User: The target is protoporphyrinogen IX dehydrogenase [quinone] from Acinetobacter: MKNILILFSTTDGQTLKISNYIKDILLGYGFKISVFSIDDYSKIDIKYDFILIGASIRYGKYSQSLYKFIENNLQELESINNGFFSVSATARKKGRDIPELDNYFKKFKEKTNWKPDIVGVFSGAINYPKYNIIDRYMIKFIMYLTNGPTNLSKTFEFTDWNKVSLFAIKIVDIFKYQNNFDSQ

The starting design is a 67-residue minibinder: SNPYEFFMQVVRAFAAMDADASREEKDAAVKKIAPKYTDEELDEMLRKQFGPESAKELMEPFRKLKQ

Structure prediction before any mutation:
């Protein structure tokens, strides 16, 4: 049984929702899944066969705790099969959900020595009612400038769940090919 | 320049509008505020508030609003 660790860094809960969706798919393939907030996790245990890190963008950046975690666990990340996924409202736009073209992921690659084995870029959600008053109007202003939704009484979900499913299947496929080699 | 002063003006203007204010009403409010700042000042404010990658994305629609 393969043991998968999913670590998430979220600002409004959508990255956790995506993490749980991936977990449910992987459970269906017989994996053992652990999901934790990156803020509650300090050191990667070598018992894991795959490490998935998911992180959201708020105000143009990933959290500092993400970068600190990666720095402190770089050897483990490099020795274990691994993946990264990014969640942003900008990824809702056509062509912005491709890792090679995503400016936030390009910046991530400049700021860390970790080179994830697989990468996904997903659109997230906007939950205006959950935000404090300052964030609510700042996000409204961002959406106004980028022709996104601005109704402060609503939640808007942009996530393409088919894309998330295909990404989860890429994780399954890593072990399918590895098992074929190992069994020969 | 003070990036909070710009954003607080926008926040106050948007908060004073009806919940169903039109795109044109929002444009008019921003057009009263944005021309008080140069493109360099707006870019610096956007970089400080939203980071350099987001600022690059946001400056194009901003320039269109300033005319």
């Amino acid at each position: 049984m393969k043991n998968i660790l999913i670590l998430f860094s979220t600002t409004d809960g959508q990255t956790l929702k995506i993490s749980n969706y991936i977990k449910d798919i992987l459970l269906g393939y017989g994996f053992k899944i652990s999901v934790f907030s990156i803020d509650d996790y300090s050191k990667i245990d070598i018992k894991y066969d795959f490490i998935l890190i998911g992180a959201s963008i708020r105000y143009g950046k990933y959290s500092q705790s993400l970068y600190k975690f990666i720095e402190n666990n770089l050897q483990e990340l490099e020795s274990i099969n691994n993946g990264f996924f990014s969640v942003s409202a900008t990824a809702r736009k056509k062509g912005r959900d491709i890792p090679e073209l995503d400016n936030y992921f390009k910046k991530f690659k400049e700021k860390t020595n970790w080179k994830p084995d697989i990468v996904g870029v997903f659109s997230g959600a906007i939950n205006y009612p959950k935000y404090n008053i300052i964030d609510r109007y700042m996000i409204k202003f961002i959406m106004y400038l980028t022709n996104g939704p601005t109704n402060l009484s609503k939640t808007f979900e942009f996530t393409d769940w088919n894309k998330v499913s295909l990404f989860a299947i890429k994780i399954v496929d890593i072990f399918k090919y590895q098992n074929n080699f190992d069994s020969q | 320049s003070n990036p909070y002063e710009f954003f607080m003006q926008v926040v106050r203007a948007f908060a004073a509008m009806d919940a169903d204010a039109s795109r044109e009403e929002k444009d008019a409010a921003v057009k009263k505020i944005a021309p008080k700042y140069t493109d360099e000042e707006l870019d610096e404010m956007l970089r400080k508030q939203f980071g350099p990658e987001s600022a690059k994305e946001l400056m194009e629609p901003f320039r269109k609003l300033k005319q």

How does it sit on the target?

Model: The structures and binding effects here are all computed, not measured. The binder's first helix lies against target Tyr137 and Phe141, its second against Tyr144, and its third against Tyr59 and Ile142. The fourth covers target Leu145 and makes polar contacts with Arg96 and Tyr104.

User: Binder Phe50 touches target Tyr59 and Ile142. Is binding increased, decreased or unchanged by Phe50 to Tyr?

Model: Predicted to be essentially unchanged. Tyrosine adds contacts with target Met138 and Phe141 and a hydrogen bond to the Met138 backbone, but losses elsewhere may offset them. The start remains the baseline.

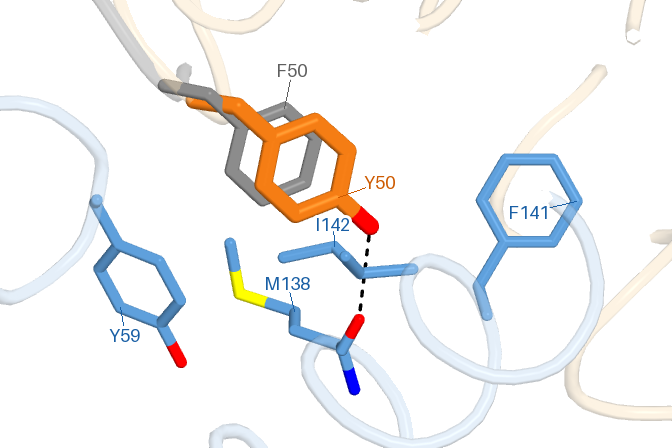
Phe50 to Tyr near target Tyr59, Met138, Phe141 and Ile142, with the old side chain gray, the new orange and target residues blue. Here and below, any dashes link polar atoms that lie close in one sampled model; the text follows the consensus of the predictions, so the two can differ.

User: Binder Val11 touches target Tyr137, while Gly51, in a loop, has no steady contact. Does pairing Val11 to Trp with Gly51 to His hurt binding?

Model: Yes, it hurts predicted binding. Neither new residue can be placed reliably, so the cause is unclear and neither swap can be blamed alone.

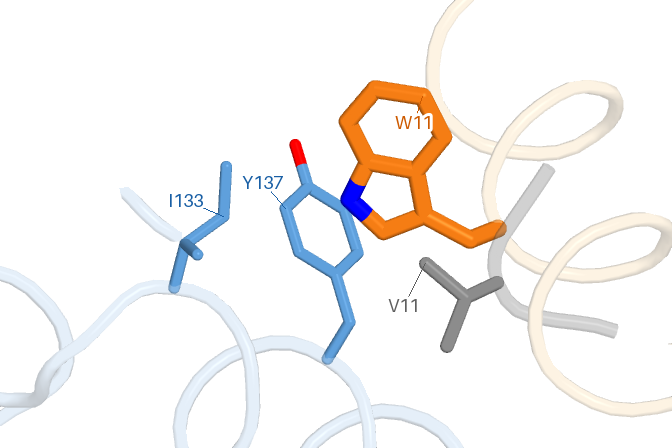
Val11 to Trp near target Ile133 and Tyr137.

User: Binder Glu53 rests on target Asn103. Is binding impaired by Glu53 to Asp?

Model: No, it's predicted to be preserved. The shorter acid only grazes target Lys107, suggesting the Asn103 contact matters little.

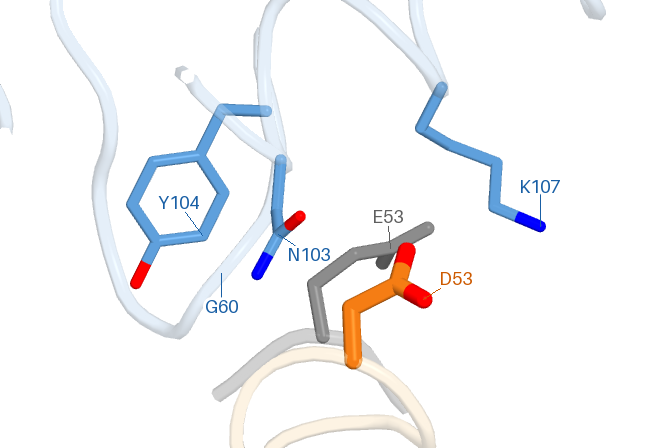
Glu53 to Asp near target Asn103 and Lys107.

User: Binder Val11 meets target Tyr137, and binder Lys26 lies against target Tyr144 and hydrogen-bonds to Thr150. Could Val11 to Ile plus Lys26 to Leu cost some grip?

Model: No, the predicted grip tightens greatly, and this variant becomes the baseline. The isoleucine adds target Met138, while the leucine nestles against target Lys140, Tyr144 and Thr150. Binder Ala19 also gains contact and a backbone hydrogen bond with target Leu152. Better nonpolar packing may explain the gain, though the two swaps' shares can't be separated.

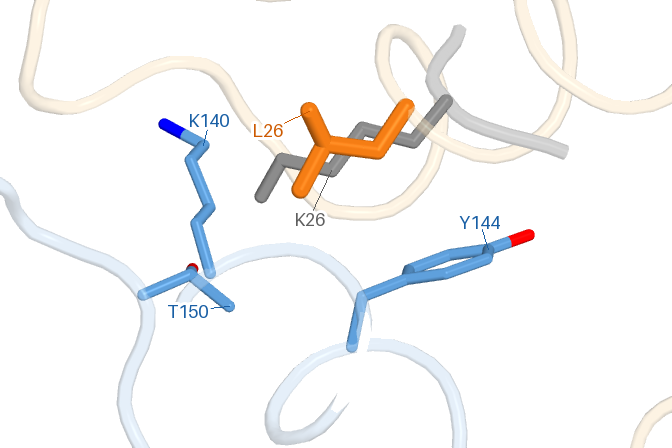
Lys26 to Leu near target Lys140, Tyr144 and Thr150.

User: Binder Phe14, in the first helix, touches target Tyr137, Lys140, Phe141 and Tyr144. How would you classify the effect of Phe14 to Tyr?

Model: Predicted binding is sharply decreased. The ring loses Tyr144 but keeps its other partners. The added hydroxyl probably fits poorly in this largely nonpolar pocket.

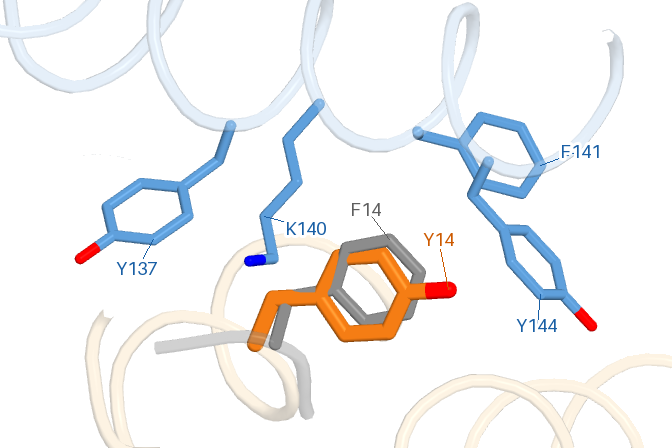
Phe14 to Tyr near target Tyr137, Lys140, Phe141 and Tyr144.

User: Binder Glu57 forms a salt bridge with target Arg96. Does Glu57 to His hurt binding?

Model: No, computed binding is essentially unchanged. Histidine leans on target Arg96 and hydrogen-bonds to it and Asn103, plausibly making up for the salt bridge.

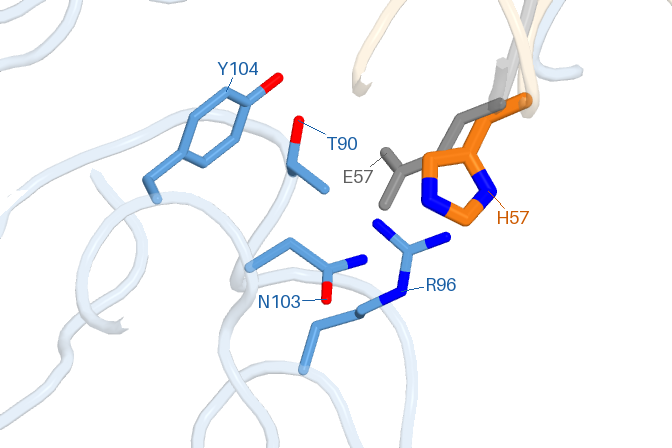
Glu57 to His near target Arg96 and Asn103.

User: Binder Val10 sits against target Phe141. Is binding impaired by Val10 to Thr?

Model: Yes, it's predicted to be impaired. Threonine has a similar shape and keeps the contact, so the likely cost is burying a hydroxyl against an aromatic ring.

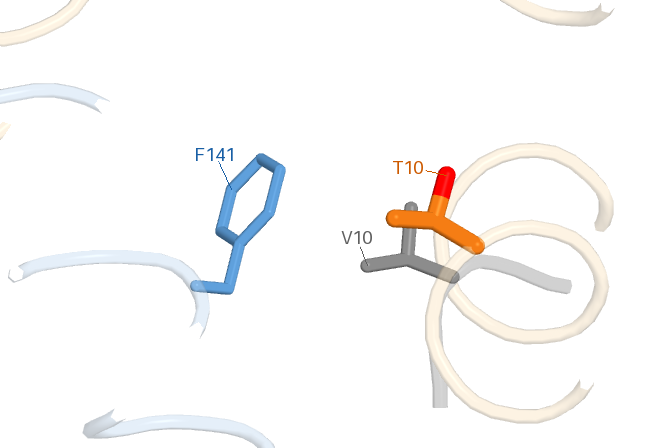
Val10 to Thr near target Phe141.

User: Binder Ile11 touches target Tyr137 and Met138. Could Ile11 to Met loosen the grip?

Model: No, the modelled grip stays about the same. Methionine keeps only Tyr137, so the Met138 contact seems dispensable. Ile11 stays in the baseline.

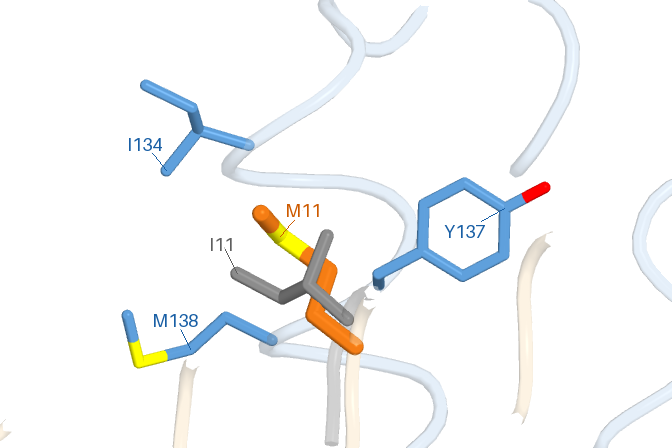
Ile11 to Met near target Ile134, Tyr137 and Met138.

User: Binder Ala19, in a loop, touches target Leu152, and their backbones share a hydrogen bond. Does Ala19 to Gly leave binding increased, decreased or unchanged?

Model: Decreased, by prediction. Glycine keeps that bond and adds one to target Lys140, but no longer packs against Leu152. Losing the methyl group probably costs both nonpolar contact and loop rigidity.

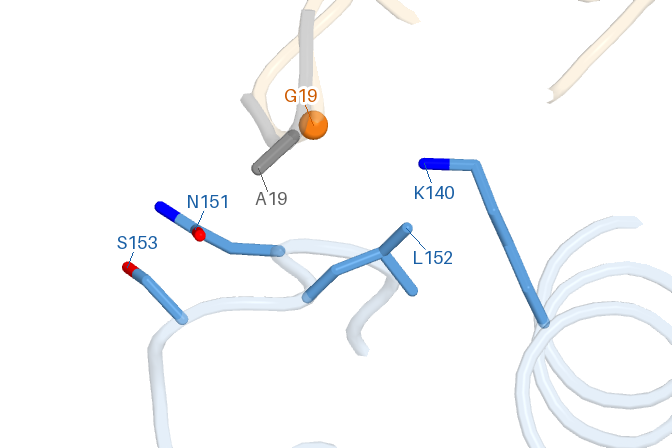
Ala19 to Gly near target Lys140 and Leu152.

User: Binder Phe62, in the fourth helix, rests on target Leu145. Does Phe62 to Leu hurt binding?

Model: No, it's predicted to help, and Leu62 joins the baseline. Leucine touches the same residue, so the contacts don't explain the gain; a smaller side chain may simply fit more easily.

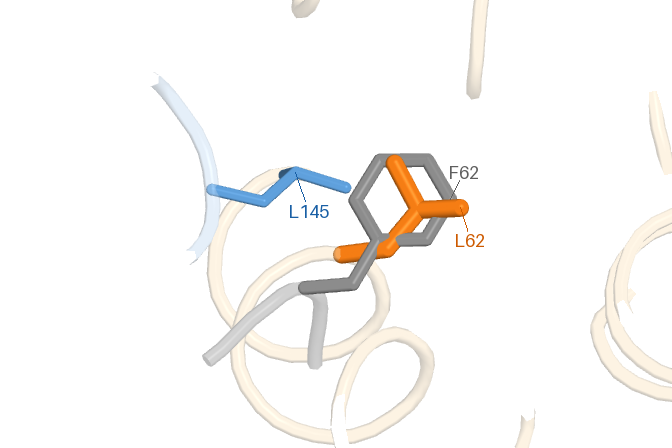
Phe62 to Leu near target Leu145.

User: Binder Phe14 sits among target Tyr137, Lys140, Phe141 and Tyr144. Is binding impaired by Phe14 to Gln?

Model: Yes, predicted binding is impaired. Glutamine hydrogen-bonds to the target's Tyr137 backbone but loses Phe141 and Tyr144, and binder Ala19 and Leu26 lose some packing too. Like the tyrosine variant, this suggests the pocket prefers a wholly nonpolar ring.

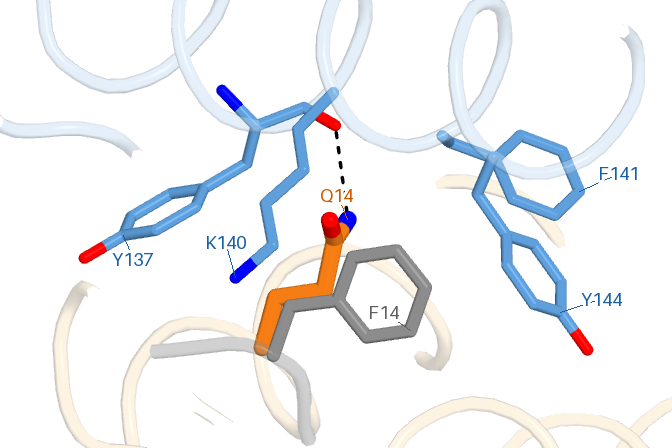
Phe14 to Gln near target Tyr137, Lys140, Phe141 and Tyr144.

User: In this baseline, binder Ile11 touches target Ile134 and Tyr137, and binder Ala15 also meets Tyr137. Could Ile11 to Leu with Ala15 to Met cost some grip?

Model: No, the expected grip stays much as before, and neither swap is kept. Leucine retains only target Tyr137, while methionine reaches target Ile133 as well as Tyr137, perhaps an even trade.

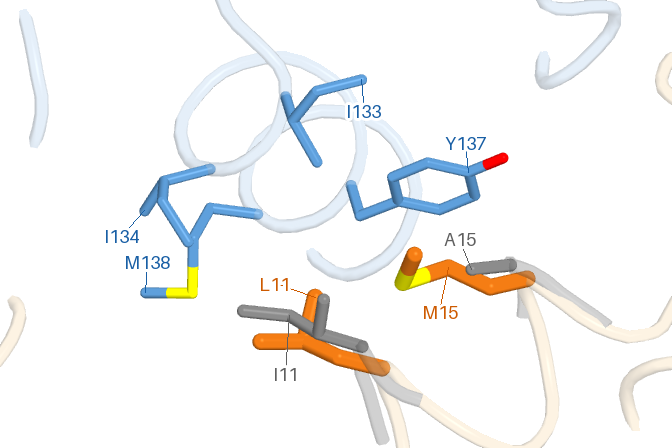
Ile11 to Leu and Ala15 to Met near target Ile133, Ile134 and Tyr137.

User: Binder Pro61 touches target Leu145. How would you classify the effect of Pro61 to Trp?

Model: Computed binding is decreased. Tryptophan keeps target Leu145 and adds Asn147, so lost contacts aren't the explanation. Its bulk may be hard to accommodate.

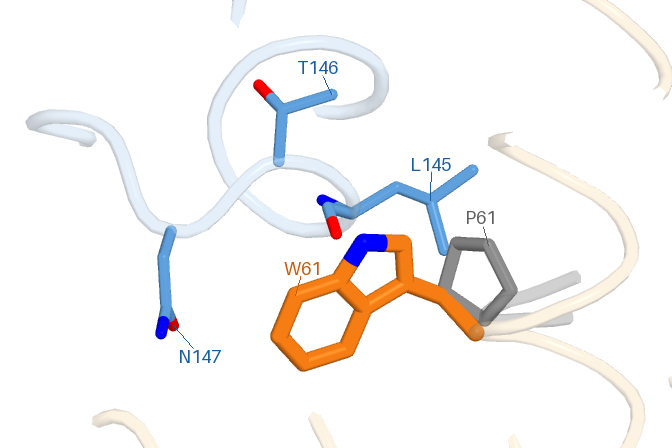
Pro61 to Trp near target Leu145 and Asn147.

User: Binder Arg23 lies along target Tyr144, hydrogen-bonding to its backbone and to target Asn147. Does Arg23 to Val hurt binding?

Model: No, predicted binding is essentially unchanged. Valine loses both bonds and only brushes Tyr144, while binder Ile11 regains target Met138. Those bonds may be worth little, since water competes for them.

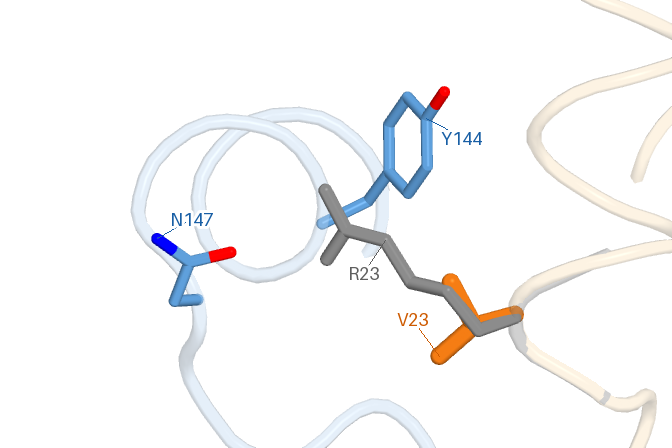
Arg23 to Val near target Tyr144 and Asn147.

User: Back at binder Pro61, against target Leu145, is binding impaired by Pro61 to Ala?

Model: No, it's preserved in the predictions, and Pro61 stays. Alanine holds the contact, and binder Glu57 picks up target Thr146 and a salt bridge with Lys93. A small side chain seems sufficient here.

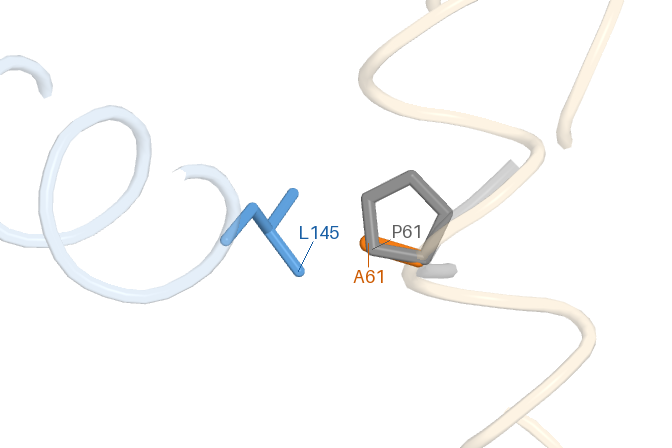
Pro61 to Ala near target Leu145.

User: Binder Ser54, in the fourth helix, hydrogen-bonds to target Tyr104. Could Ser54 to Leu cost some grip?

Model: No, the predicted grip tightens, making this the baseline. Leucine trades the bond for contact with target Tyr59, Gly60 and Ile142. Binder Leu58 also reaches Ile142, though binder Phe14 loses target Tyr144. Covering this nonpolar patch probably outweighs the losses.

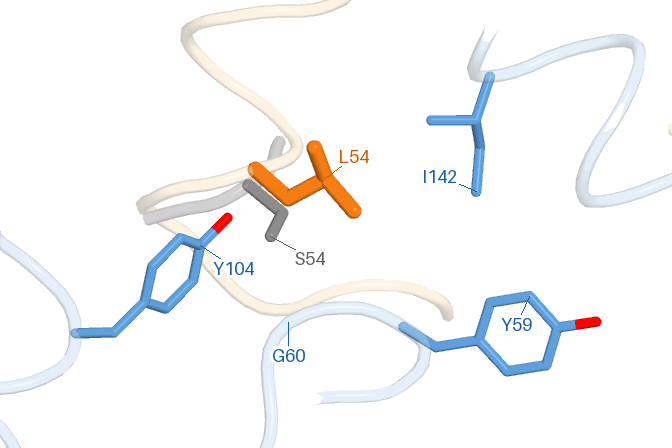
Ser54 to Leu near target Tyr59, Gly60, Tyr104 and Ile142.

User: Which design ranks highest overall?

Model: The one combining Val11 to Ile, Lys26 to Leu, Ser54 to Leu and Phe62 to Leu. It is predicted to bind far better than the start, with a confidently modelled interface.

Its sequence is: SNPYEFFMQVIRAFAAMDADASREELDAAVKKIAPKYTDEELDEMLRKQFGPELAKELMEPLRKLKQ

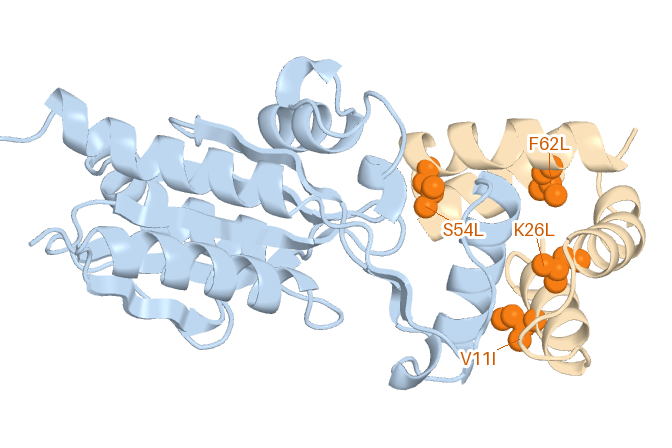
The final complex, with the target pale blue, the binder pale orange and side chains that differ from the start as orange spheres.

User: What does this target want from a binder?

Model: The predictions favor nonpolar cover over the target's helical face at Tyr137, Phe141, Ile142, Tyr144 and Leu145. On the binder, that means phenylalanine at 14, valine at 10, leucines at 54 and 62, and alanine at 19 to meet target Leu152. They also favor Leu26 together with Ile11, though other medium-sized nonpolar residues appear tolerated at 11.

The polar residues at binder positions 23, 53 and 57 look replaceable, at least by the swaps tried. The predictions argue against polar groups at 10 or 14, glycine at 19, a bulky ring at 61, and Trp11 combined with His51.